Researcher: The target is a GCN5-related N-acetyltransferase from Hyphomicrobiales, with this sequence: MTDFQWVEKLAPEQYSEFHEFYSKEWWTSERTLDDVTHMLAHCDLLLFCLDAESRIAGFARVLTDFTFKAMVFDVIVSEKHRGQGLGQALVERILNQEKLKRVKSFELYCPERLVPFYEKLGFVKGTSSLLFNQR

The starting binder is an antibody Fv: VH: QVQLVQSGAEVKKPGASVKVSCKASGYTFTSYYIHWVRQAPGQGLEWMGYIGGYSGYTKYHQNFKDRVTMTRDTSISTAYMELSRLRSDDTAVYYCARFLLLADMRIGFGYWGQGTTVTVSS VL: DIVMSQSPSSLSASVGDRVTITCKSSQSLLYDRIPNAALAWYQQKPGKSPKLLIYWASNRASGVPDRFSGSGSGTDFTLTISSLQPEDFATYYCQQFLRGRTFGQGTKLEIK

Predicted structure:
Amino acid sequence: MTDFQWVEKLAPEQYSEFHEFYSKEWWTSERTLDDVTHMLAHCDLLLFCLDAESRIAGFARVLTDFTFKAMVFDVIVSEKHRGQGLGQALVERILNQEKLKRVKSFELYCPERLVPFYEKLGFVKGTSSLLFNQR
Amino acid sequence: QVQLVQSGAEVKKPGASVKVSCKASGYTFTSYYIHWVRQAPGQGLEWMGYIGGYSGYTKYHQNFKDRVTMTRDTSISTAYMELSRLRSDDTAVYYCARFLLLADMRIGFGYWGQGTTVTVSS
Amino acid sequence: DIVMSQSPSSLSASVGDRVTITCKSSQSLLYDRIPNAALAWYQQKPGKSPKLLIYWASNRASGVPDRFSGSGSGTDFTLTISSLQPEDFATYYCQQFLRGRTFGQGTKLEIK
């Protein structure tokens, strides 16, 4: 039976390990260690999943006003630990966070293939346009 | 506007080292990696690695790992690539490049330096 | 490494001609978080750095003329120039960026 430990912050010594884990995803691969460290300092909620060897197995982050909306970003499970329901567990733990109990709407972006996954977790596909101002 | 400006051509003997500079402007230097790509005469493009941030985090292609060192000076927004123990087959044009992103997703190398010709000959 | 193969290695054509260049990858370049594949096309003129033409297999980069189009998916990709202009004389490279960064060997386009 695989035991996972769930934590909301990392020690500074773990930031390089986290960056290696985090930057393996296609959409994150160009993000520098310094920017990732800055990101971790400015998210309203962080969630890390650690394996039995205390290595990072999963991650998600939330930006929120704690009242109306929470945006869920970067739901990531390490390739080594996929197939064990950690993606669902990350999202469920965010949805059930006591500090987010006032939030009226949880929102995220995902590729089309993941819509069924999130719908099983209670998300509903929206109709709003997403507009960018690229820097 | 984004610009990458590289140092001038170099002629080196086998066994020497070369250090190429890439000065960036028009964006927040520490928020993006600088990639290095080389092109031997009449050949295709070969990715060598990248460097970025205040920390100077690096990643090198396995073929260059033992001979390449990438550094940067954030005070002048400049990246450097040093290749040691030069061989004649290191003769190439060396480019610095930055990825272009759309909606935070990679689309390709949208910004390139002008290239630095390095000639290795006895 | 994902191997990228281009064909032809060179070709000659006249102003106004329609030209196609192909690129094959050793593995699928589909990625489900982008509309198509992690594939780009570049134009390189003699003595100049490469210029991004096409991204995600079929999207034109900013400022690229409408005569350039990309198509294909998975492992097989095509760059088309619908009506050659004198300034299109160049070498063209495909590049995958799904895992690592691998370029094709190039296609030299010569205008008669």

Where does it sit?

Modeller: On a patch of helices and loops that includes Trp26, Trp27, Glu30 and Arg31, along with Pro111 to Leu114, Phe132 and Gln134. Target residues have no prefix, while H: and L: mark the binder's heavy and light chains, each numbered sequentially. All structures and changes in binding here are predictions, not measurements.

Researcher: What does H:F99R with L:Y31W do?

Modeller: The pair is computed to be unfavorable. Originally H:Phe99 rests against Glu30 and L:Tyr31 against Trp26. The variant cannot be placed reliably, so its contacts are unknown, and neither mutation can be blamed alone.

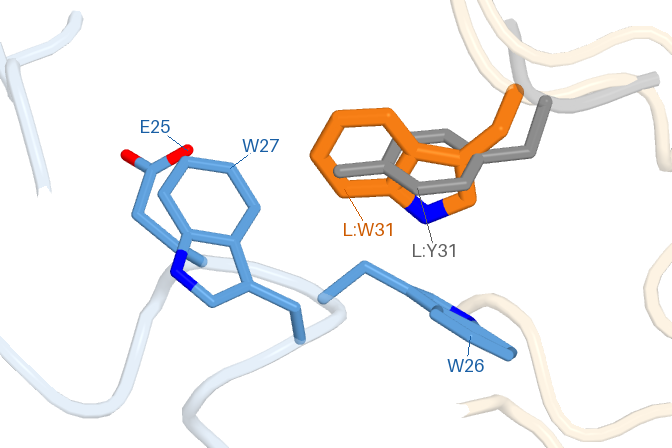
L:Y31W is overlaid on the earlier pose near Glu25, Trp26 and Trp27, with the old side chain gray, the new one orange and target residues blue. Each close-up shows one of several predicted models, with close polar atoms joined by dashes; a bond that most other predictions lack is treated as absent in the text.

Researcher: And L:P35D?

Modeller: It is computed to be unfavorable relative to the start. L:Pro35 has no consistent contact with the target and the variant's pose is uncertain, so contacts don't explain this.

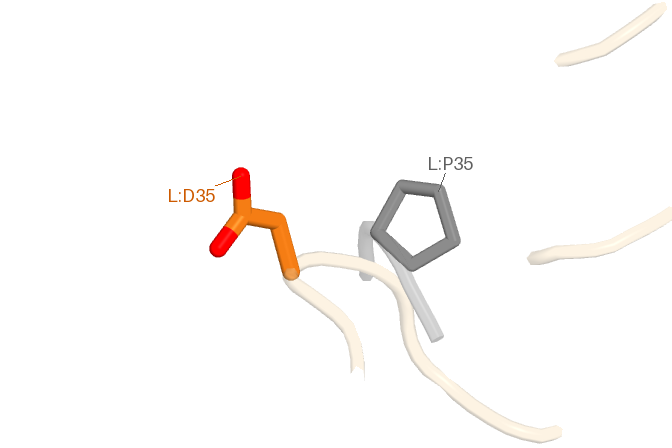
L:P35D is overlaid on the earlier pose, with no target residue near enough to draw.

Researcher: What about H:G53H?

Modeller: That is computed to be unfavorable. H:Gly53, in CDR-H2, only grazes Thr32 and Asp34. There may be too little room for a histidine ring, though no dependable pose confirms it.

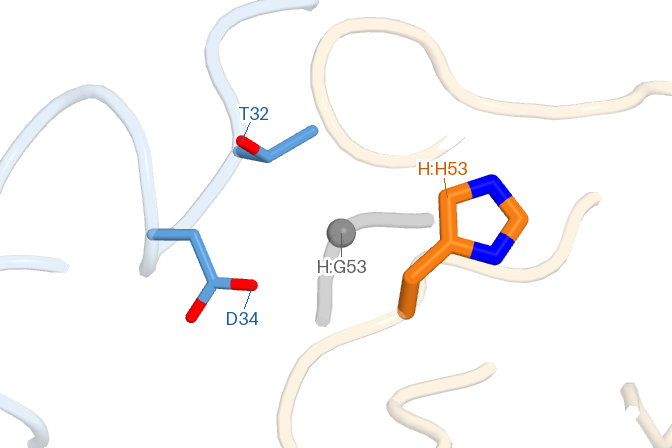
H:G53H is shown with Thr32 and Asp34.

Researcher: How does H:D104W fare?

Modeller: It is computed to be neutral. H:Asp104, in CDR-H3, forms a salt bridge with Arg31. The tryptophan's placement is unclear, but it cannot keep that charge pair, which suggests the bridge adds little.

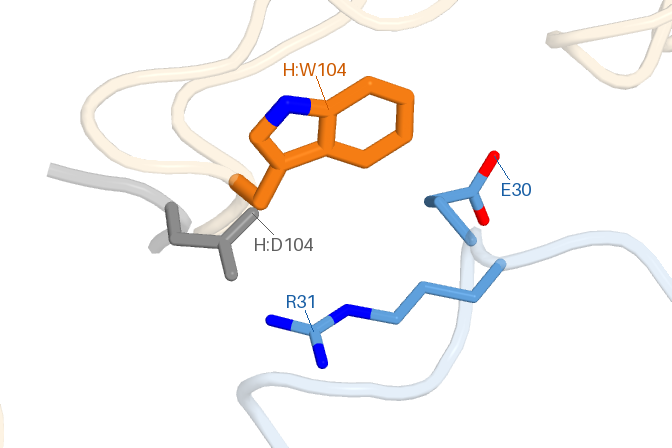
H:D104W appears beside Glu30 and Arg31.

Researcher: And H:S31D together with H:R106T?

Modeller: Together they are computed to be unfavorable, so the start remains the incumbent. H:Ser31 hydrogen-bonds to Asp35, while H:Arg106 lies against Trp26 and Glu30 and hydrogen-bonds to Ser29 and the Trp26 backbone. A new aspartate might repel Asp35, but the pose is unresolved and the two effects cannot be separated.

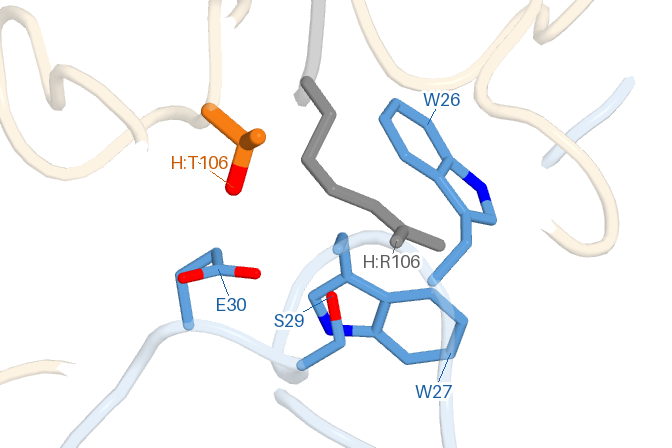
H:R106T is shown with Trp26, Trp27, Ser29 and Glu30.

Researcher: What about H:R106P?

Modeller: This is computed to be strongly favorable and becomes the incumbent. Proline gives up the arginine's hydrogen bonds, keeps contact with Trp26 and Glu30, and adds Trp27. Its compact nonpolar ring plausibly suits the two tryptophans, and it may stiffen CDR-H3.

Contacts shift elsewhere too. Gains include H:Tyr57 against Leu33 and a salt bridge from L:Arg99 to Glu79, while losses include H:Met105 against Trp27.

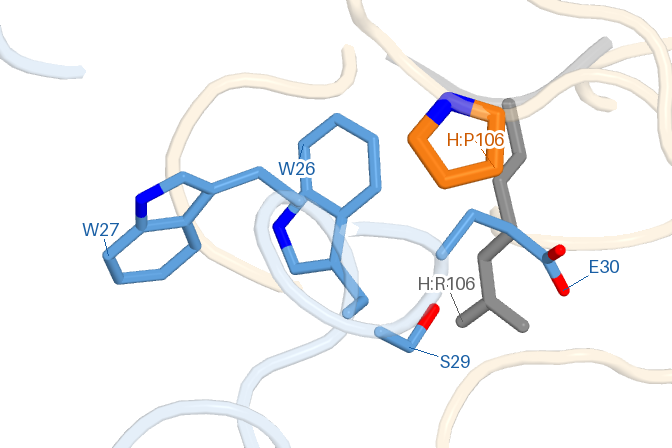
H:R106P is shown with Trp26, Trp27, Ser29 and Glu30.

Researcher: What does L:I34V do on that background?

Modeller: Computed binding is essentially unchanged, so isoleucine stays. Both branched side chains touch Trp26, suggesting the extra carbon is dispensable. A backbone hydrogen bond from L:Tyr31 to Arg113 disappears without evident cost.

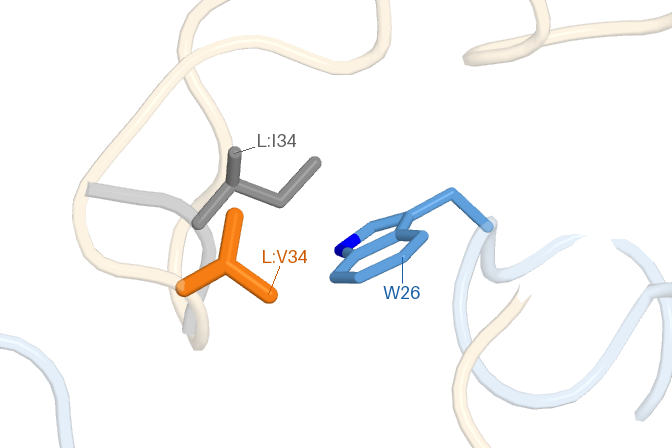
L:I34V appears beside Trp26.

Researcher: And L:Y31S combined with L:P35D?

Modeller: The combination is computed to be favorable, and both mutations are carried forward. L:Tyr31 lies against Trp26 and Trp27. Serine loses Trp27 but still touches Trp26, adds a hydrogen bond to it, and keeps the backbone bond to Arg113. Unlike the proline, L:Asp35 reaches Pro111 and Glu112, hydrogen-bonding to the latter's backbone.

Since L:P35D alone is unfavorable in the starting design, context seems to matter. The smaller serine may let CDR-L1 settle differently, but H:Pro106 is now present too, and neither light-chain mutation can take sole credit.

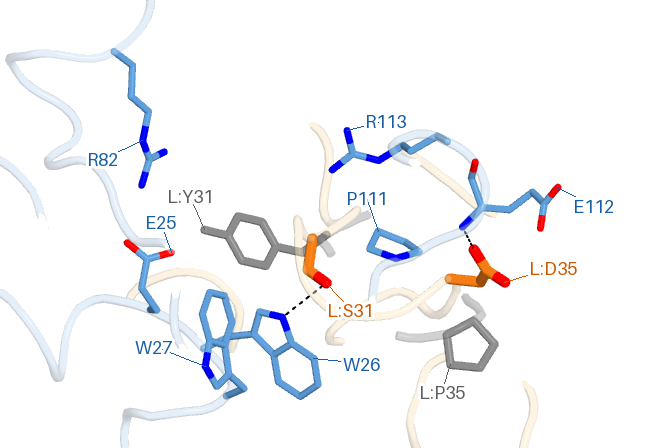
L:Y31S and L:P35D are shown among target residues including Trp26, Trp27, Pro111, Glu112 and Arg113.

Researcher: How about H:D104G?

Modeller: It is computed to be neutral and is not kept. The salt bridge to Arg31 gives way to a backbone hydrogen bond, which needs no side chain. Nearby H:Leu101 and H:Leu102 gain contacts that may compensate.

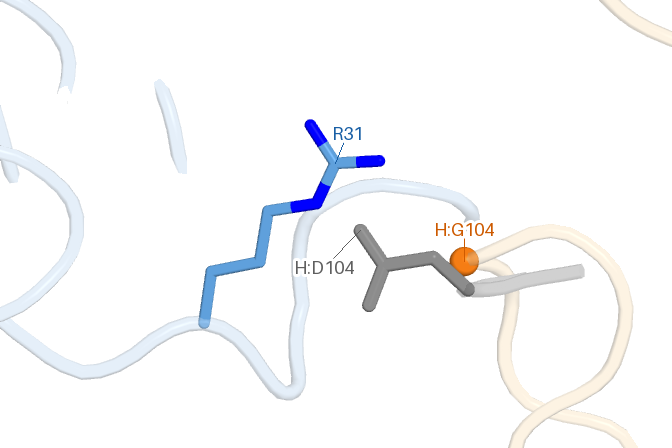
H:D104G appears beside Arg31.

Researcher: And reversing the charge with H:D104K?

Modeller: That too is computed to be neutral. Lysine likewise bonds to Arg31 through the backbone. Aspartate stays, but with tryptophan, glycine and lysine all tolerated, this side chain appears to matter little.

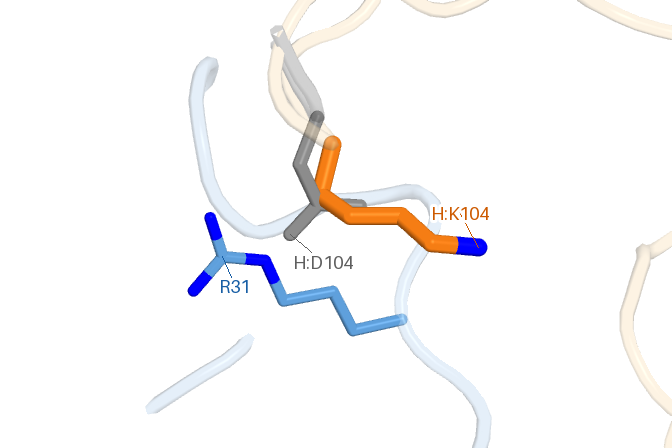
H:D104K is shown with Arg31.

Researcher: What does L:R99K do?

Modeller: It leaves predicted binding about level, and the incumbent stands. In CDR-L3, lysine retains the arginine's salt bridge to Glu79 but loses its contact with Lys24. Either positive side chain seems adequate.

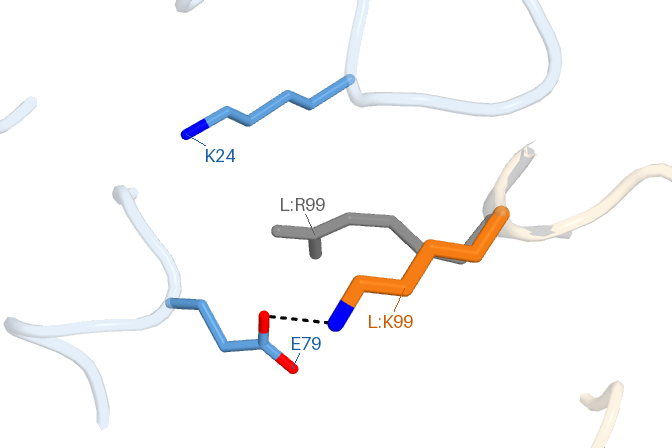
L:R99K is shown with Lys24 and Glu79.

Researcher: And L:A38I?

Modeller: Isoleucine is computed to be favorable, giving a new incumbent. Both residues touch Trp26, and no new partner appears. The larger hydrophobic side chain probably fills the space beside the indole ring more completely than alanine's methyl group.

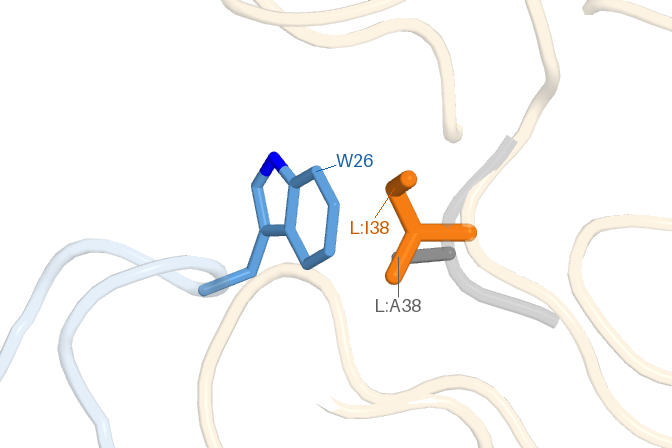
L:A38I appears beside Trp26.

Researcher: What about L:D32Y?

Modeller: The computed effect is neutral, so aspartate remains. L:Asp32 forms a salt bridge with Arg113 and touches Leu114, whereas tyrosine lies against both. Packing may substitute for the charge pair, even as L:Arg99 loses its links to Lys24 and Glu25.

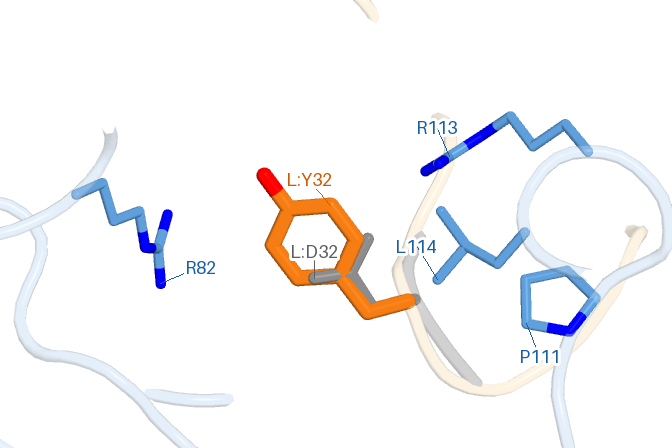
L:D32Y is shown with Arg82, Pro111, Arg113 and Leu114.

Researcher: How does H:Y54D compare?

Modeller: It is computed to be neutral and is not adopted. Either residue hydrogen-bonds to Asp34 through its backbone, which may explain the tolerance. The new negative charge sits close to Asp34, yet no net penalty shows; elsewhere, L:Asp35 gains contact with Glu112.

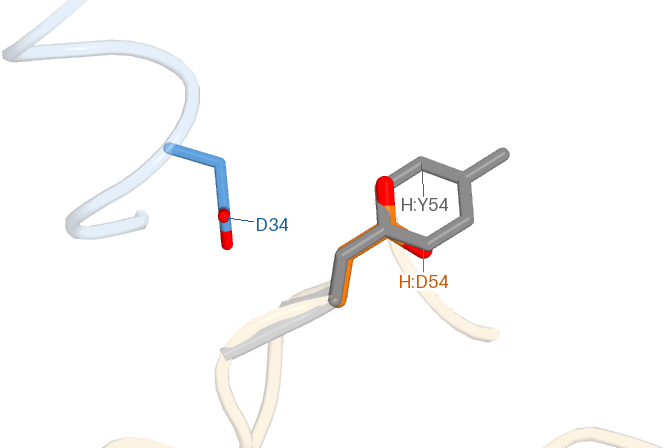
H:Y54D appears beside Asp34.

Researcher: And H:F99Y?

Modeller: Predicted binding is much the same, so phenylalanine stays. Both rings rest on Glu30, and the hydroxyl finds no hydrogen bond to the target. Added contacts from H:Leu101 to Glu30 and H:Met105 to Trp27 bring no clear benefit.

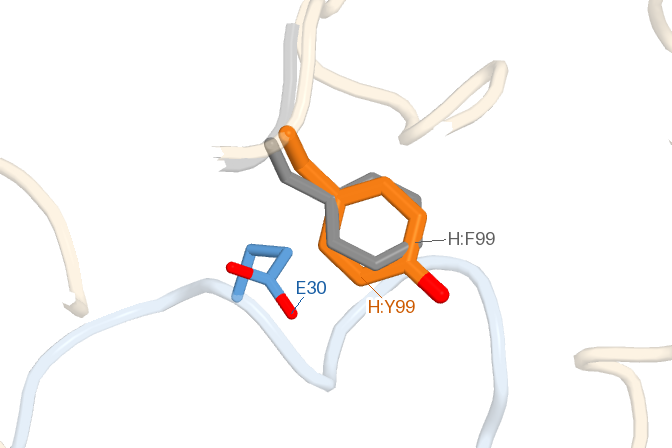
H:F99Y is shown with Glu30.

Researcher: What does L:I38W do?

Modeller: It is computed to be strongly unfavorable, and isoleucine is retained. Tryptophan still touches Trp26, but its CDR-L1 neighbors change partners. L:Asp32 trades its Arg113 salt bridge for one with Arg82 and leaves Leu114, while L:Arg33 leaves Trp26 for the backbone of Val75. The likely reading is a size limit: alanine underfills the space, isoleucine fits, and tryptophan displaces the loop.

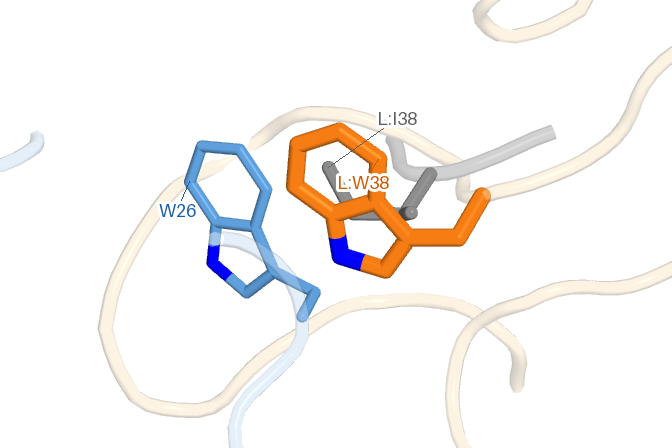
L:I38W appears beside Trp26.

Researcher: Which design ranks highest overall?

Modeller: The one carrying H:R106P, L:Y31S, L:P35D and L:A38I. It is computed to be far more favorable than the start, with a confidently predicted interface.

Its sequence is: VH: QVQLVQSGAEVKKPGASVKVSCKASGYTFTSYYIHWVRQAPGQGLEWMGYIGGYSGYTKYHQNFKDRVTMTRDTSISTAYMELSRLRSDDTAVYYCARFLLLADMPIGFGYWGQGTTVTVSS VL: DIVMSQSPSSLSASVGDRVTITCKSSQSLLSDRIDNAILAWYQQKPGKSPKLLIYWASNRASGVPDRFSGSGSGTDFTLTISSLQPEDFATYYCQQFLRGRTFGQGTKLEIK

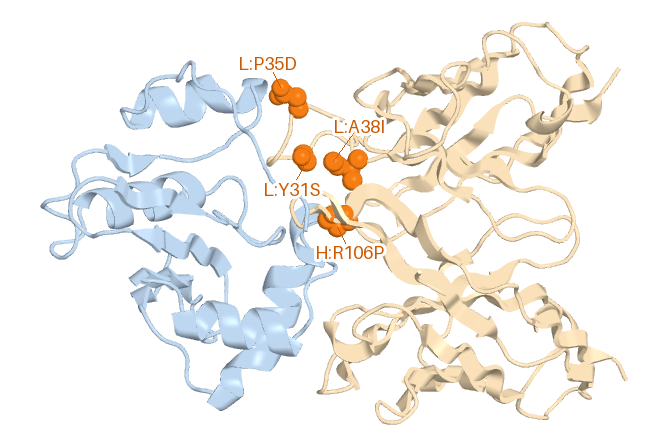
The whole final complex shows the target in pale blue and the binder in pale orange, with side chains that differ from the start as orange spheres.

Researcher: So what does this target want from a binder?

Modeller: The predictions favor a close fit around Trp26 and Trp27: compact H:Pro106 against both, and a medium-sized hydrophobic residue, L:Ile38, against Trp26. With that proline present, they also favor small, polar L:Ser31 paired with L:Asp35, which reaches the Glu112 backbone.

Glu30 is held by an aromatic ring at H:99, a hydrogen bond from H:His35 and a salt bridge from L:Arg101, with H:Tyr33 alongside, though no variant tests those last three. L:99 accepts either positive residue opposite Glu79, while H:104, H:54, L:32 and L:34 tolerate the substitutions tried without gain.

The predictions argue against histidine in place of H:Gly53, against L:P35D alone in the starting design, and against the pairs H:F99R with L:Y31W and H:S31D with H:R106T. Above all, they disfavor crowding Trp26 with tryptophan at L:38.